# Side-chain swaps in a minibinder for a 4VR domain protein

The target, a 4-vinyl reductase 4VR domain-containing protein from a Poribacteria bacterium: MVVKPEQIGKPKRATLGYDVPVTLIRLTLLSLEEILEENAPLTLQMLGRSIGRSLGATTIDDIPRILAEMKIGLGKITRNSEDMLTIRLMECVGCSGMQDYNESISQFERGLLAGALEAASGSTVSIKETKCCTQGHGFCEFEAVLMK

The starting 66-residue minibinder: SKEWIEEILEEAREAGFTKKEIKKMREALEFLSDFLEENGGSEEDIPILAFIFKGFIIEAKNVRNN

Co-folded model of the target and the binder:
Amino acid sequence: MVVKPEQIGKPKRATLGYDVPVTLIRLTLLSLEEILEENAPLTLQMLGRSIGRSLGATTIDDIPRILAEMKIGLGKITRNSEDMLTIRLMECVGCSGMQDYNESISQFERGLLAGALEAASGSTVSIKETKCCTQGHGFCEFEAVLMK
Amino acid sequence: SKEWIEEILEEAREAGFTKKEIKKMREALEFLSDFLEENGGSEEDIPILAFIFKGFIIEAKNVRNN
């Protein structure tokens, strides 16, 4: 298996840009997916969660700032209830501009958000991706449940 | 030929990656190394790449052992 440059698409990152570091991260994530095939999604989520816990978020509102500083994406968090959040991620490092790819590839970002939320809230977090750039939405969206 | 790649592959072997997975990982690391050289990457990108791959290897081992 070889990941080819044509697979990375043209990232749509008007605010954050898409210089070499962004392309490198995207190619890396795609390559990791190919190495473990069907076992990659859980592994990538666990990797993301481990890194997310270490990012230093102390409140939930820290998370969009940290994501932007790391150039992961532009996050917006909406609190739907005491224990439920919607996170929209625009300009996603992993998938922005890949609207015709047709596979969800935001497993690392899903984990990263969960880990950052766990650190910021002190709760255990369950998270799922509900919309992805690769499905034509122009953003990724996640639903998180804060559990105790 | 690249020492940092061989270090990562040895960690993957120790973590129980199969020969097929090791082959894919080598191909990915060589591709990414070539990408950096062709696109003005710097020596600072290599530690970031290594950190990500080593973390992936650790988590893959954790998934397999559960």

The site is largely helical and hydrophobic. Binder helices 2 and 3 cover target L24, L27, T28, L32 and I35, and helix 3 extends over target L42, M46 and L47. Target E37 offers a negative charge in a loop.

All structures and changes in binding described here are computed, and none has been checked by measurement. Each trial is compared with the parent, the best design so far.

## 1. L36Q, L49T and E59D

What happens when two leucines turn polar and a glutamate shortens? The variant is far less likely to bind, by the model. In the parent, binder L36 in helix 2 and L49 in helix 3 share target L24, with L49 also reaching T28, while binder E59 lies against target M46 and L47. Lost hydrophobic packing is a plausible cause, but no reliable pose emerges and no single swap can be blamed.

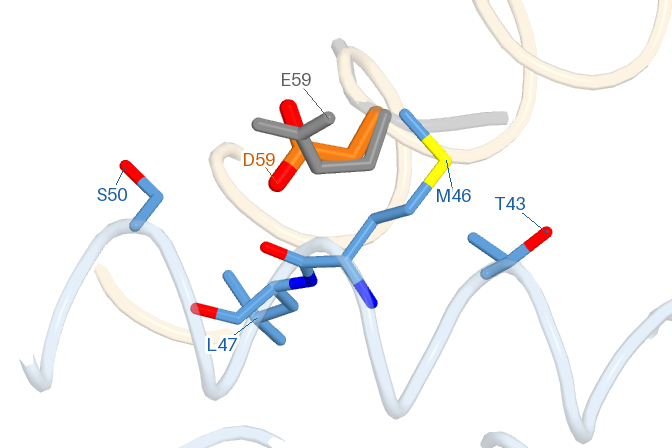
E59D overlaid on the parent's pose near target T43, M46, L47 and S50, with the old side chain gray, the new one orange and target residues blue. Dashes in these pictures mark polar contacts in a single prediction; the text goes by what most predictions agree on, which may be fewer bonds.

## 2. K24A, E27Q and L49R

What comes of removing two charges from helix 2 and adding one to helix 3? The calculation strongly disfavors the set and cannot place the binder with confidence. The parent's K24 forms a salt bridge with target E37, touches I35 and hydrogen-bonds to the E34 backbone, while its E27 bonds to the target M1 backbone. Alanine cannot make lysine's polar links, and arginine brings charge toward target L24, so either may contribute.

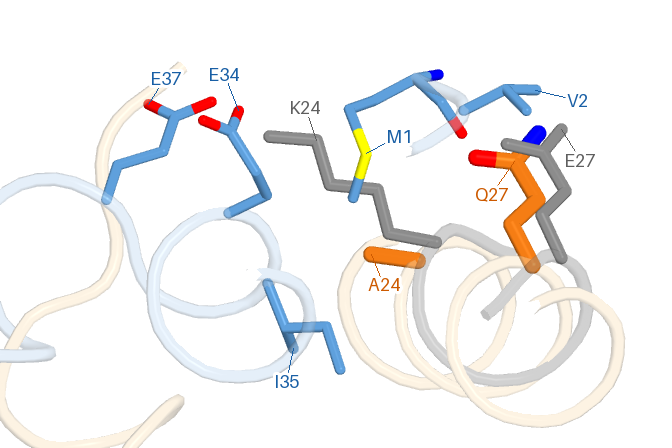
K24A and E27Q overlaid on the parent's pose, with target M1, V2, E34, I35 and E37.

## 3. V63K

Can lysine replace valine near the end of helix 3? This swap alone is expected to reduce affinity sharply. Binder V63 rests on target L42 and M46, and the variant has no dependable pose. A long, charged side chain probably suits this nonpolar patch poorly.

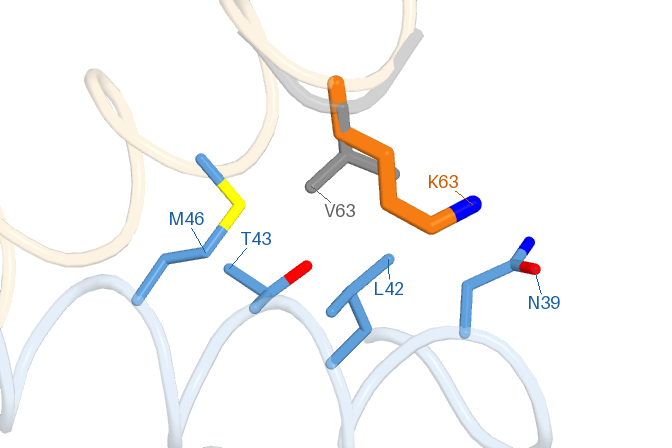
V63K overlaid on the parent's pose, with target N39, L42, T43 and M46.

## 4. K23R, F35W and I48L

How do three swaps within the same chemical classes fare? The calculation favors them, and all three enter the parent. In helix 2, W35 keeps phenylalanine's contacts with target T23, L24 and L27 and adds V20. In helix 3, L48 reaches target I25, whereas isoleucine had no stable partner. Binder position 23 makes no lasting contact either way, and binder F56 loses target I35. Broader hydrophobic coverage may explain the gain, though no swap is tested alone.

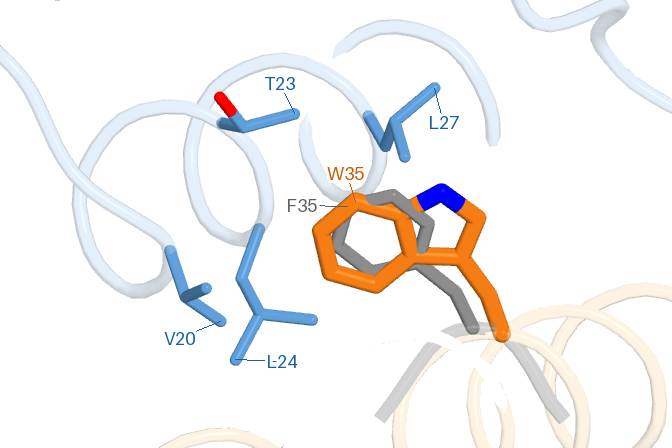
F35W with target V20, T23, L24 and L27.

## 5. W35R

Can arginine stand in for the new tryptophan? The model rates this variant less likely to bind, so W35 stays. Arginine keeps none of the ring's contacts with target V20, T23, L24 and L27, suggesting that length cannot replace a broad nonpolar face. Elsewhere the binder gains target I8, K12 and a salt bridge to R13, while losing contacts with I25, T28 and I51.

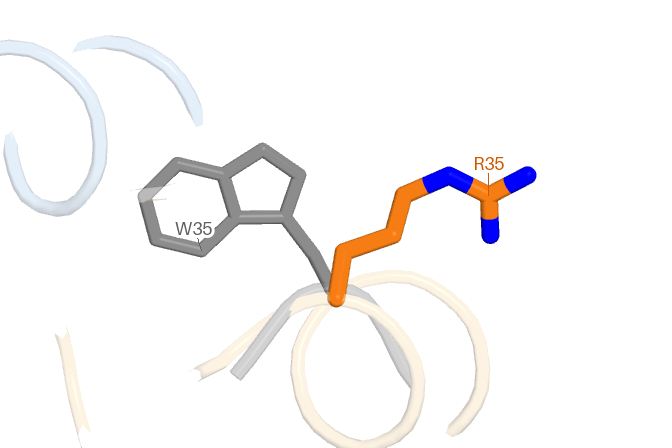
W35R with the parent overlaid on the new pose and no target residue close enough to draw.

## 6. K20N

What if this helix 2 lysine becomes a shorter, neutral asparagine? Predicted affinity is about the same, and the parent stays. Binder K20 only grazes target E37 in this parent, and N20 has no regular partner, so there seems to be little to lose.

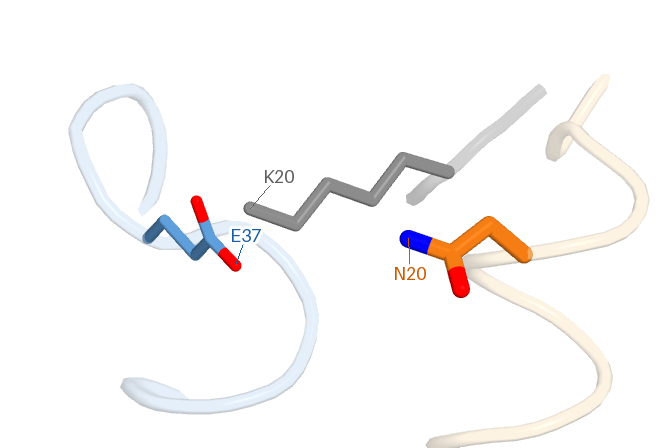
K20N with target E37.

## 7. F56A

What follows from trimming a large ring in helix 3 to a methyl group? The swap is expected to enhance affinity and is carried forward. Binder F56 touches target L32, L36, T43 and L44, while A56 keeps only L32. Binder F53 gains target I35 and binder V63 gains target N39, although binder E21 loses target L36. The ring may have crowded the interface, keeping its neighbors from settling.

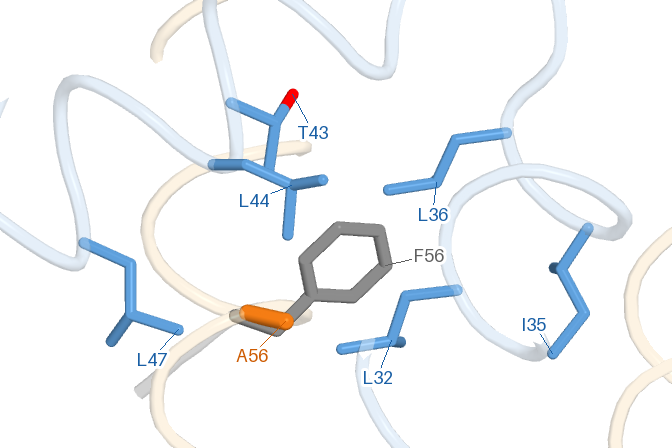
F56A with target L32, I35, L36, T43, L44 and L47.

## 8. A60T

How does threonine fare one turn farther along helix 3? It is disfavored by the calculation, and alanine stays. Binder A60 just brushes target L36 and T43, whereas T60 presses against L36. Binder V63 trades target N39 and T43 for M46, so the branched side chain may be nudging the helix end aside.

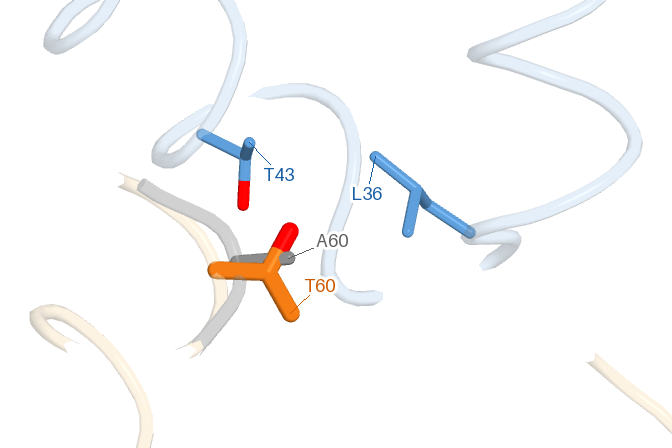
A60T with target L36 and T43.

## 9. F53Y

Does a hydroxyl on this helix 3 ring matter? Modelled binding hardly changes, and the parent is kept. Y53 retains the contacts with target T28, L32 and I35 and adds a hydrogen bond to S31. That bond may only repay the cost of taking the hydroxyl out of water.

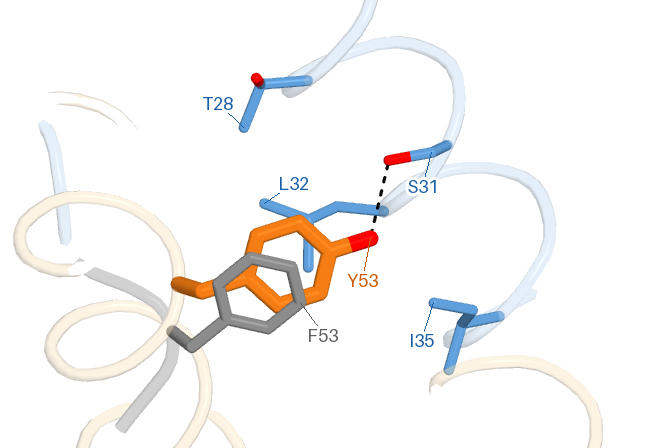
F53Y with target T28, S31, L32 and I35.

## 10. E27A

What does cutting this helix 2 glutamate back to alanine do? The calculation is essentially indifferent, so E27 remains. In this parent it merely skims target V2, and alanine makes no persistent contact, which suggests a peripheral position.

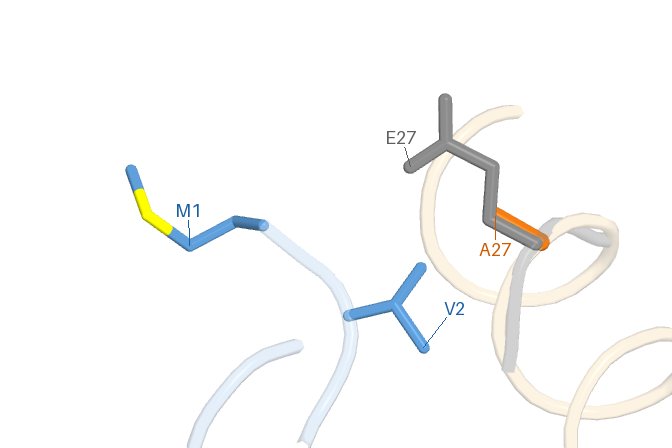
E27A with target M1 and V2.

## 11. K24Y, W35L and A60H

What happens when two positions gain rings and another loses its own? By the model, binding becomes much less likely, and no trustworthy pose is found. Tyrosine cannot reproduce binder K24's salt bridge to target E37. Leucine offers less surface than tryptophan to target V20, T23 and L27, and histidine adds bulk near target L36 and T43. Any of these could contribute.

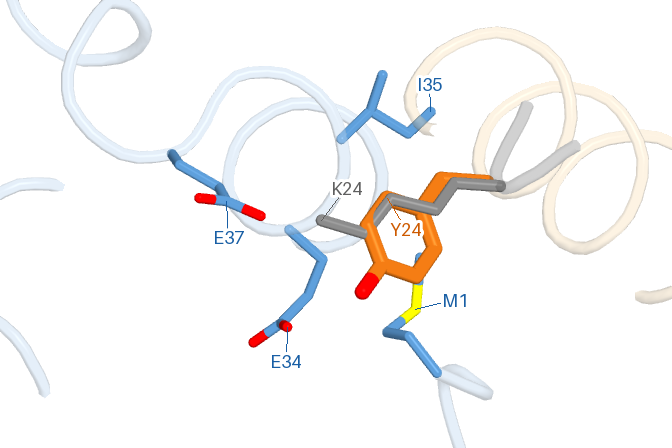
K24Y overlaid on the parent's pose, with target M1, E34, I35 and E37.

## 12. E27L

Does a larger nonpolar residue at binder position 27 behave differently from alanine? Expected affinity is again about level with the parent, which stays. Leucine finds no stable partner in place of glutamate's faint touch on target V2, and binder F31 loses target P5 at no evident cost.

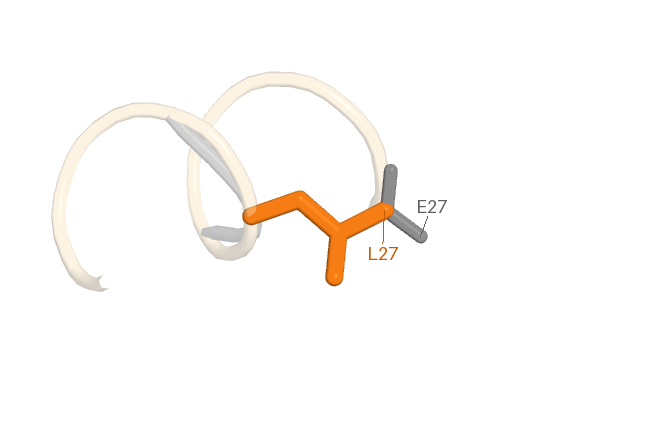
E27L with the parent overlaid on the new pose and no target residue within drawing range.

## 13. G55T

What if a helix 3 glycine acquires a side chain? The model finds the variant about as likely to bind, and it is not adopted. T55 turns a glancing contact with target L47 into a fuller one, but binder L48, F51 and F53 lose target I25, I51 and I35, respectively. The gain and losses may cancel.

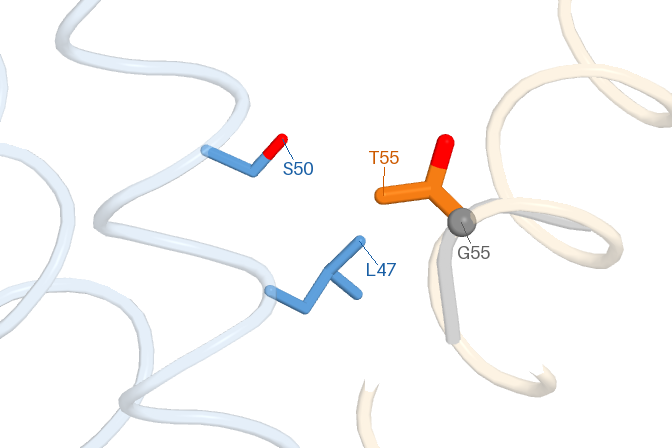
G55T with the parent overlaid on the new pose, beside target L47 and S50.

## 14. F17I

How does isoleucine compare with phenylalanine in this binder loop? The calculation has no clear preference, so F17 stays. The ring's contact with target L36 disappears, while binder K24 gains packing against target E34, perhaps compensating.

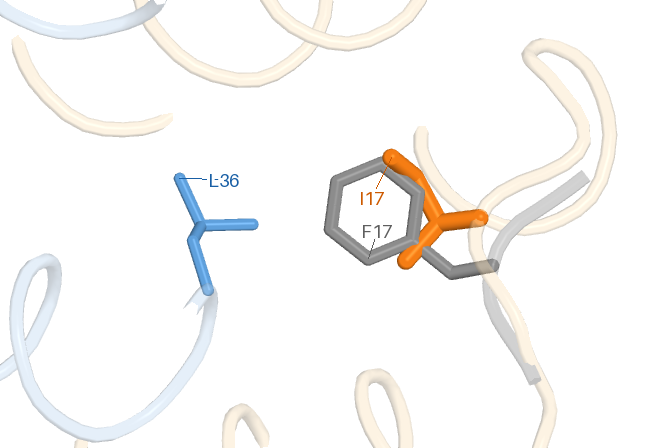
F17I with target L36.

## 15. I52L

Does moving a side-chain branch in helix 3 make a difference? The variant is more likely to bind, by the model, and becomes the parent. Both residues sit against target T28, and the only added contact is between binder K24 and target E34. The contacts do not clearly explain the gain, though leucine's greater helix propensity might contribute.

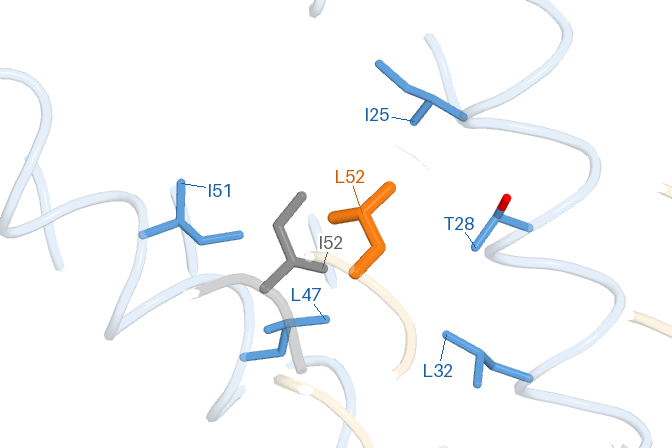
I52L with target I25, T28, L32, L47 and I51.

## 16. K2E

What does reversing a charge in the binder's N-terminal loop do? Predicted affinity is essentially unchanged, and the parent stands. Neither residue holds a contact with the target, which probably explains the result.

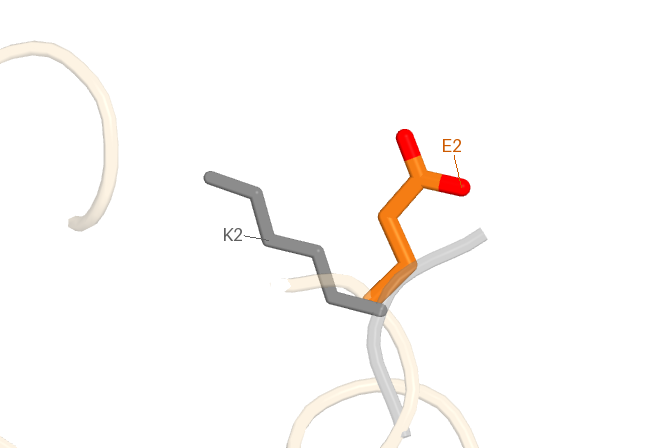
K2E with the parent overlaid on the new pose and no target residue near enough to show.

## The resulting design

The best design comes from trial 15 and carries K23R, F35W, I48L, I52L and F56A. By the model, it is far more likely to bind than the start, and its interface is predicted with confidence.

Its sequence: SKEWIEEILEEAREAGFTKKEIRKMREALEFLSDWLEENGGSEEDIPLLAFLFKGAIIEAKNVRNN

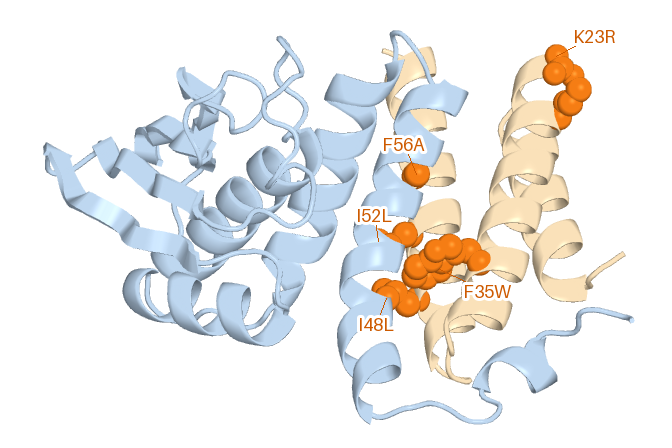
The final complex, with the target pale blue, the binder pale orange and side chains that differ from the start as orange spheres.

## What this target wants from a binder

The predictions favor a mostly hydrophobic face on two helices. Binder L32, W35, L36 and L49 cover the target patch from V20 to T28, with an aromatic ring preferred over arginine at binder position 35. In helix 3, they favor leucine at 52 against target T28, phenylalanine or tyrosine at 53 against target T28, L32 and I35, small alanines at 56 and 60, and nonpolar valine at 63 against target L42. Binder K24 supplies polar links to target E34 and E37, although it, L36 and L49 are changed only alongside other residues.

The calculations argue against positive charge at binder positions 35 and 63, extra bulk at 56 and 60 and, less certainly, polar replacements for the leucines at 36 and 49. Binder positions 2, 17, 20, 27 and 55 tolerate the single swaps tried. Overall, the predictions favor side chains sized to the available space, even when a larger one would touch more of the target.